# Nanobody variants against Ribonuclease HII

A tryptophan on a β-strand marks this otherwise largely helical site on Ribonuclease HII from Neisseria meningitidis serogroup A.

Target sequence: MHILTAGVDEAGRGPLVGSVFAAAVILPETFDLPGLTDSKKLSEKKRDALAEMIKNQAVAWHVAAAGPEEIASLNILHATMLAMKRAVDGLAVRPEKIFIDGNRIPEHLNIPAEAVVKGDSKIIEISAASVLAKTARDAEMYALAQRHPQYGFDKHKGYGTKQHLEALEKYGVLPEHRRDFAPVRNLLAQQALF

Starting nanobody: QVQLQESGGGLVQPGGSLRLSCAASGFILNDSVLYWVRQAPEKGLEWVSTIIVYVDSIYYKDSVKGRFTVSRDNAKNTLYLQMNSLKPEDAAQYYCAKPNHGFSDDNLEFSSRGQGTQVTVSS

Co-folded model of the target and the binder:
């Protein structure tokens, strides 16, 4: 007997800008999703194509986010838990069991859940969720790059690379930046003193 | 086969309104990331708006924010661009697009877009 299992993963805990995204995915007993087990090695183009295949074949899926204001209010850990809960709550089909990437489970899921460390490499439903969360977050980064091309969001995806840190110093902090993250917070504190 | 068809363009006076439609076929609109872009004569493509339909996140170019509104009708698999308070600088061929990967100034590639619809703003 096949039980309906959802996999949950997030994208965007580490970047200095934008929302943290989470996805929940329920897969059927049989599916054809080539490259899913090695999805971190895929090019952006191939990962986007795989995301489309997942959406076409999944029993149910949902992607949700927690924005920079929620991250500032809750901290990144709790904002990530909120995004994961929203992803699960948004599933049109109720799973019988949930596997969540990492070592923490959102409160109040009301469905049996298990945290799986490095679950995106161990549980196929988590791998699918990882792809959906990543591609949705990358789409946000591309939109921000159109508004603010000087920051390089389309390349570094908001991570604290040398390019991003130099852009912060040269062009300043944007409303979409995570004001409590150290590089952003330190820059804001320095500017407020002078 | 992914197809997009734009319509609703026309001639309006400054301050006027138009509503553009983007009918999608071969894919589910609500599962997608879509763009509105425009091209004035002898100019490159200009980004207007991005919608991440499945999370209902919509981003606008600053010069159109507050005047343009993206919406959709999932039953008709159609995306809309409501354009209010039109200005001469808004005159362009408008396209909706479903790209292979992110849209950027460095290297632009669309997996599909339609033939566009012309918006002309003149007195």
């Amino acid at each position: 007997m096949h039980i309906l299992t959802a996999g949950v993963d997030e994208a965007g805990r580490g970047p200095l800008v934008g929302s943290v995204f989470a996805a929940a995915v329920i897969l059927p007993e049989t599916f054809d999703l080539p490259g899913l087990t090695d999805s971190k090695k895929l090019s952006e183009k191939k990962r986007d194509a795989l995301a489309e295949m997942i959406k076409n074949q999944a029993v149910a899926w949902h992607v949700a986010a927690a924005g920079p204001e929620e991250i500032a209010s809750l901290n990144i850990l709790h904002a990530t838990m909120l995004a994961m809960k929203r992803a699960v709550d948004g599933l049109a089909v109720r799973p019988e069991k949930i596997f969540i990437d990492g070592n923490r489970i959102p409160e109040h899921l009301n469905i049996p859940a298990e945290a799986v460390v490095k679950g995106d490499s161990k549980i196929i439903e988590i791998s699918a969720a990882s792809v959906l969360a990543k591609t949705a977050r990358d789409a946000e980064m591309y939109a921000l790059a159109q508004r603010h091309p000087q920051y390089g969001f389309d390349k570094h995806k908001g991570y604290g690379t040398k390019q991003h840190l130099e852009a912060l110093e040269k062009y300043g902090v944007l409303p979409e930046h995570r004001r409590d993250f150290a590089p952003v917070r330190n820059l804001l504190a320095q500017q407020a003193l002078f | 086969q992914v197809q997009l068809q734009e319509s609703g363009g026309g001639l309006v006076q400054p301050g006027g309104s138009l509503r553009l439609s983007c009918a999608a076929s071969g894919f589910i609109l609500n599962d997608s990331v879509l763009y509105w872009v425009r091209q004035a004569p002898e100019k490159g493509l200009e980004w207007v708006s991005t919608i991440i339909v499945y999370v209902d996140s919509i981003y606008y170019k600053d010069s159109v924010k507050g005047r343009f509104t993206v919406s959709r009708d999932n039953a008709k698999n159609t995306l809309y661009l409501q354009m209010n308070s039109l200005k001469p600088e808004d005159a362009a061929q408008y396209y909706c697009a479903k790209p292979n990967h992110g849209f950027s100034d460095d290297n632009l590639e669309f997996s599909s877009r339609g033939q566009g619809t012309q918006v002309t703003v003149s007195s």

Every structure and outcome here comes from computation, and no affinity has been measured. Residues are numbered sequentially along each chain, not by an antibody scheme. Each trial mutates the working design, the best nanobody so far, and is compared with it.

## Trial 1: D31W and T50W

D31 in CDR1 makes a backbone hydrogen bond to target K55 and rests against target W61, while T50 in CDR2 touches target A143. Both become tryptophan. Predicted affinity decreases sharply, and the model finds no reliable binding pose. One or both large rings may not fit, but their effects cannot be separated.

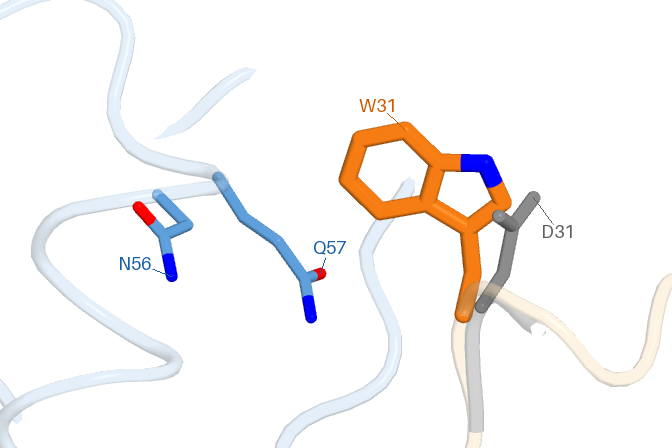
D31W near target N56 and Q57, with the old binder overlaid on the new pose, the old side chain gray, the new one orange and target residues blue. Here and below, any dashes link polar atoms that lie close in one sampled model; the text goes by what most predictions agree on, which may be fewer bonds.

## Trial 2: K98H

Histidine replaces K98, a CDR3 residue that forms a salt bridge with target E52. The mutation is predicted to destabilize the complex greatly, leaving the nanobody's placement uncertain. Shorter and mostly uncharged, histidine probably cannot maintain the ion pair.

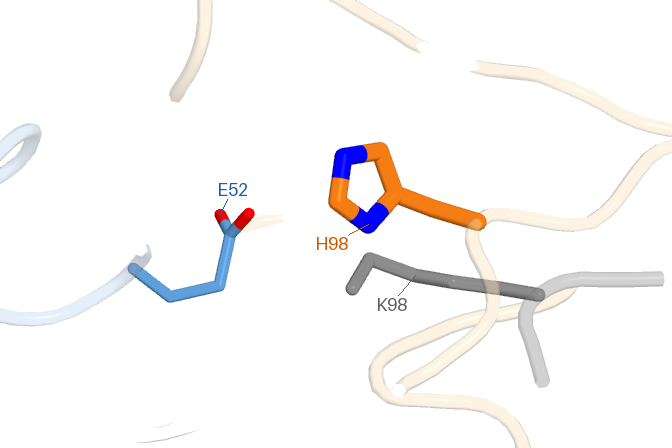
K98H with target E52.

## Trial 3: Y35F

Y35 in CDR1, which only grazes target Y142, loses its hydroxyl to become phenylalanine. This variant comes out far behind in the prediction and has no dependable pose. So faint a contact does not explain the loss, though the hydroxyl might support the nanobody's own loops.

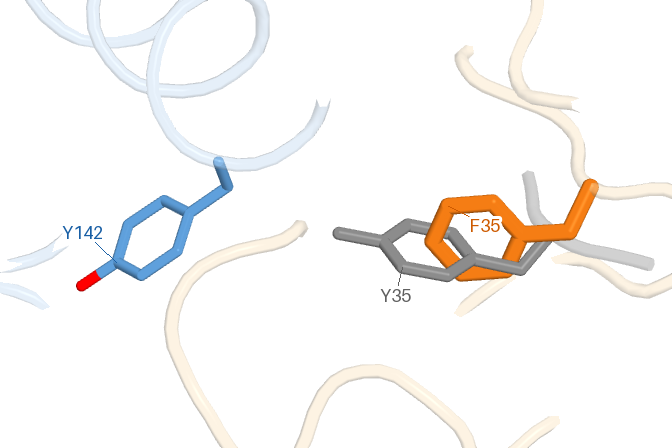
Y35F with target Y142.

## Trial 4: Y35M and I52Y

Y35, at the fringe of target Y142, becomes methionine, and I52 in CDR2, lying against target A139 and E140, becomes tyrosine. By the model, the variant is much less likely to bind, and its contacts cannot be trusted. Losing the ring at 35, crowding the target helix at 52, or both could be responsible.

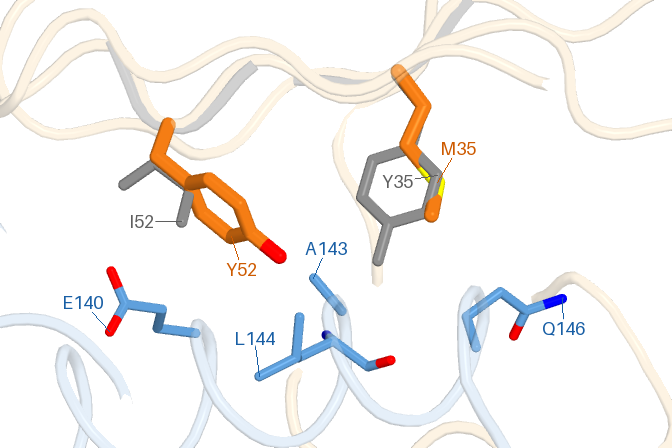
I52Y and Y35M with target E140, A143, L144 and Q146, the old binder overlaid on the new pose.

## Trial 5: T50M

This time T50, the CDR2 contact with target A143, changes alone, to methionine. The mutation is predicted to be strongly deleterious, and no convincing pose emerges. Methionine and the earlier tryptophan are both larger than threonine and lack its hydroxyl, suggesting a need for a small, perhaps polar, side chain.

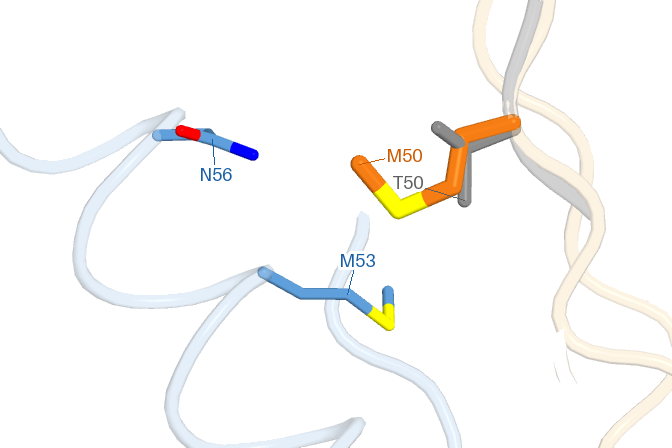
T50M with target M53 and N56, the old binder superposed on the new pose.

## Trial 6: Y54V

Y54 in CDR2 spans target K55, W61, V63 and A136. With valine in its place, predicted affinity decreases steeply and the binding mode is unresolved. Valine is probably too short to bridge the strand and helix residues that the aromatic ring reaches.

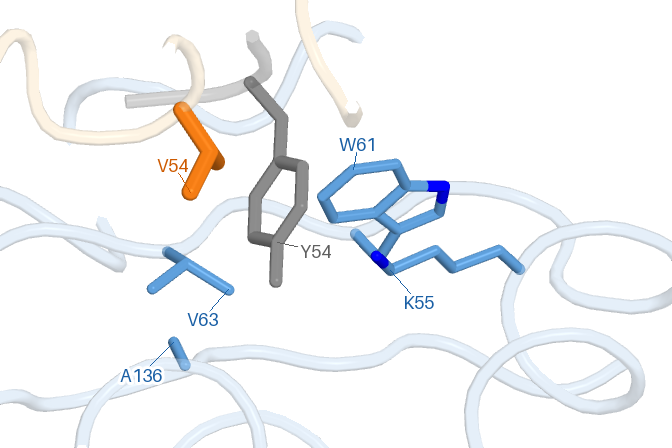
Y54V with target K55, W61, V63 and A136.

## Trial 7: V33T

V33 in CDR1 sits against target A139 and is exchanged for threonine. The prediction puts this variant far behind, without a well-defined pose. The two side chains have nearly the same shape, so the likely cost is burying a hydroxyl against a nonpolar surface.

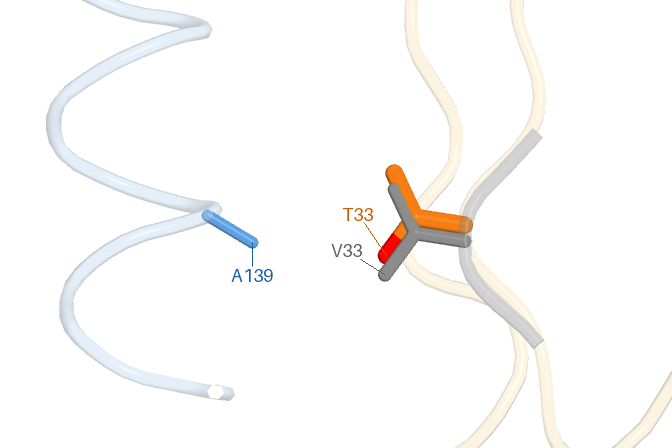
V33T with target A139.

## Trial 8: D31N

Asparagine replaces D31, the CDR1 residue that touches target W61 and has a backbone hydrogen bond to target K55. Predicted affinity increases greatly, and this variant becomes the working design.

N31 keeps the backbone bond, leans on target K55 instead of W61, and adds a hydrogen bond to target N56. An amide can donate hydrogen bonds as well as accept them, which may suit N56 better than a carboxylate does. Removing a negative charge near target E52 may also help.

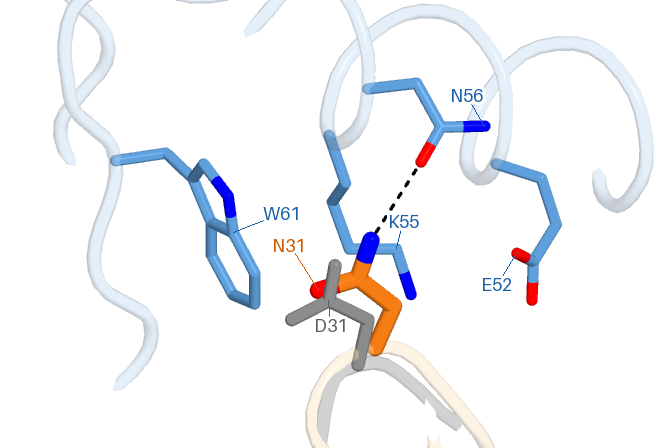
D31N with target E52, K55, N56 and W61.

## Trial 9: N31G and F103I

N31, engaged with target K55 and N56, becomes glycine. F103 in CDR3, which lies against target Q146 and makes a backbone hydrogen bond to it, becomes isoleucine. Together they are predicted to destabilize the complex severely, and neither is kept.

Both backbone bonds survive, but the two positions lose their other contacts. Binder Y59 gains contact with target L144, while V33 parts from target A139 and K98 loses its salt bridge to target E52. Glycine may loosen CDR1, although a contribution from isoleucine cannot be excluded.

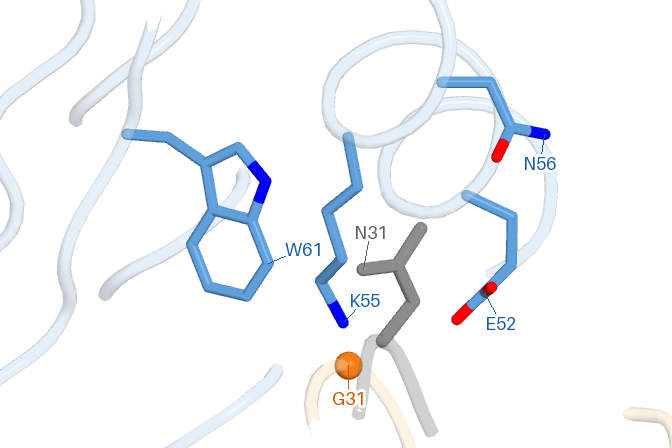
N31G with target E52, K55, N56 and W61.

## Trial 10: D105A

D105 in CDR3 has no consistent partner on the target and is trimmed to alanine. The mutation is predicted to be beneficial and joins the working design. A105 merely brushes target Q146, too little to explain the gain. Shedding a charge may let the loop approach the target at a lower cost in displaced water.

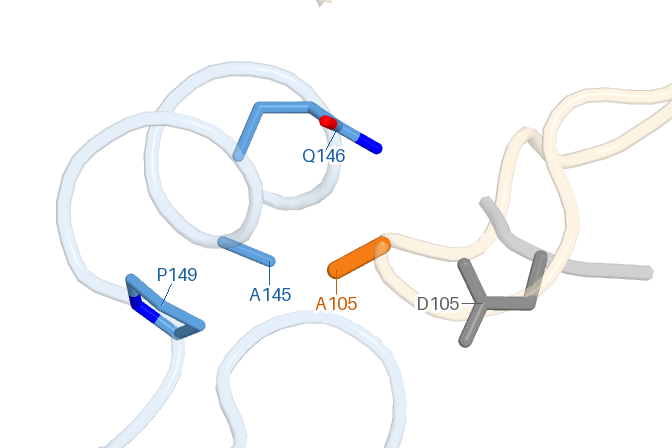
D105A with target A145, Q146 and P149, the old binder overlaid on the new pose.

## Trial 11: P99G

Glycine replaces P99, another CDR3 residue without a persistent target contact. The variant comes out behind in the prediction and is dropped. G99 finds no partner either, although binder H101 and F103 gain backbone hydrogen bonds to target D48 and Q146, respectively. Proline's stiffening of the loop may be worth more than those bonds.

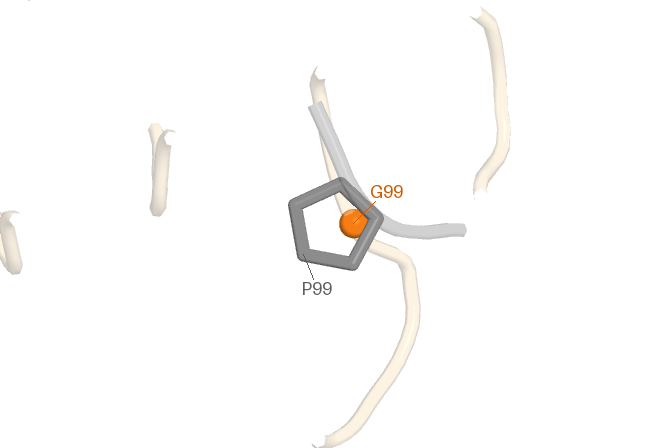
P99G, with no target residue near enough to draw.

## Trial 12: V55Q and H101T

V55 in CDR2, nestled against target F21 and V63, becomes glutamine, while H101 in CDR3, touching target K45, becomes threonine. The model finds this variant far less likely to bind and cannot place it reliably. A polar amide plausibly suits the hydrophobic strand patch poorly, but losing the histidine may matter too.

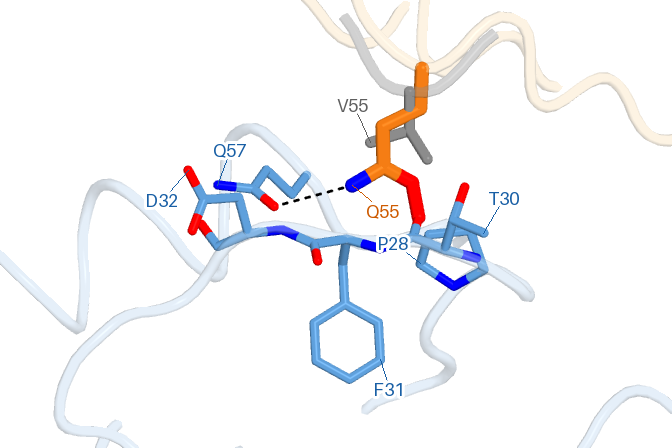
V55Q with target P28, T30, F31, D32 and Q57, the old binder superposed on the new pose.

## Trial 13: S57L and F103L

S57 in CDR2 makes no lasting target contact, and F103 in CDR3 rests on target Q146. Both become leucine. The pair is predicted to stabilize the complex and is carried forward.

L57 reaches target F21, and L103 trades the ring's packing for a backbone hydrogen bond to target Q146. Binder A105 now settles against target A145 and P149, with a backbone hydrogen bond to target D154. The gain could come from wider hydrophobic coverage, a better-seated CDR3, or both.

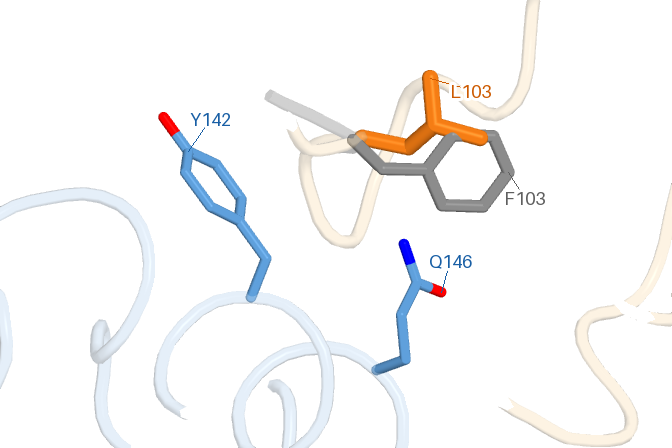
F103L with target Y142 and Q146.

## Trial 14: I52V and Y54K

In CDR2, valine replaces I52, which contacts target A139 and E140, and lysine replaces Y54, which contacts target K55, W61, V63 and A136. A large decrease in predicted affinity follows, with no credible pose. Like Y54V, the pair removes the aromatic ring, a plausible cause. A positive charge near target K55 and thinner packing at 52 could add to the cost.

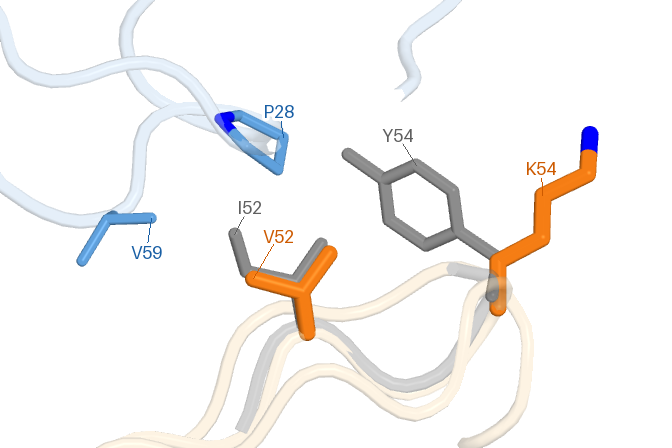
Y54K and I52V with target P28 and V59, the old binder overlaid on the new pose.

## Trial 15: N30T

N30 in CDR1 skims target W61 and changes to threonine. The mutation is predicted to be neutral, so the working design keeps asparagine. T30 makes the same glancing contact, consistent with a peripheral position.

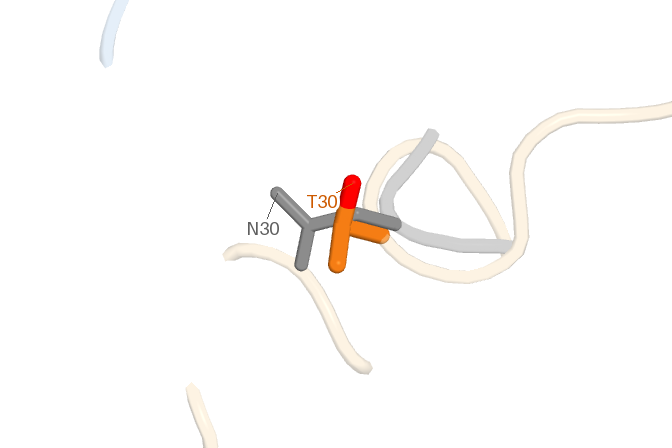
N30T, with no target residue close enough to show.

## Trial 16: G102E

G102 in CDR3, in marginal contact with target D48 and Y142, becomes glutamate. Predicted affinity is essentially unchanged, and glycine stays. E102 has no regular target partner, so its charge may simply face solvent.

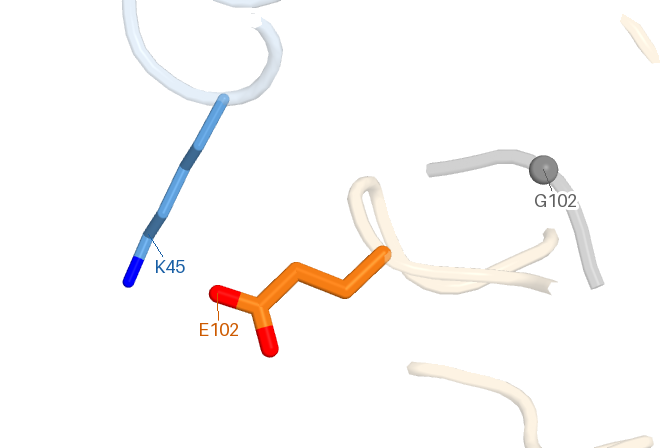
G102E with target K45, the old binder superposed on the new pose.

## D31N, S57L, F103L and D105A together

The best design overall carries these four mutations. It comes out far ahead of the start in the prediction, with a confidently modelled interface.

Final nanobody: QVQLQESGGGLVQPGGSLRLSCAASGFILNNSVLYWVRQAPEKGLEWVSTIIVYVDLIYYKDSVKGRFTVSRDNAKNTLYLQMNSLKPEDAAQYYCAKPNHGLSADNLEFSSRGQGTQVTVSS

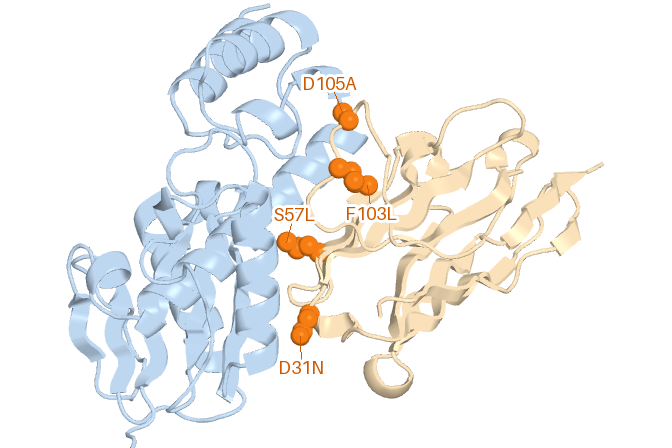
The whole final complex, with the target pale blue, the binder pale orange and side chains that differ from the start as orange spheres.

## What this target wants from a binder

The predictions favor a closely fitted, largely nonpolar center. Aromatic Y54 lies against target W61 and V63, with aliphatic V55 and L57 covering target F21. Compact V33, T50 and I52 meet the target helix at A139, E140 and A143.

Around this center, they favor a neutral amide at binder position 31, facing target K55 and N56, and alanine over aspartate at 105, where CDR3 makes backbone hydrogen bonds to target Q146 and D154. Binder Y59 bonds to target E140, and framework W47 and D62 engage target R147, though no trial tests these residues.

The predictions also favor keeping binder Y35, K98 and P99, even though none is a clear contact in the final model. Positions 30 and 102 each tolerate the one substitution tried. The changes to avoid, by the model, are extra bulk at 50, a hydroxyl at 33 and loss of the ring at 54. Paired mutations argue more tentatively against glycine at 31, a different size at 52 and a polar residue at 55.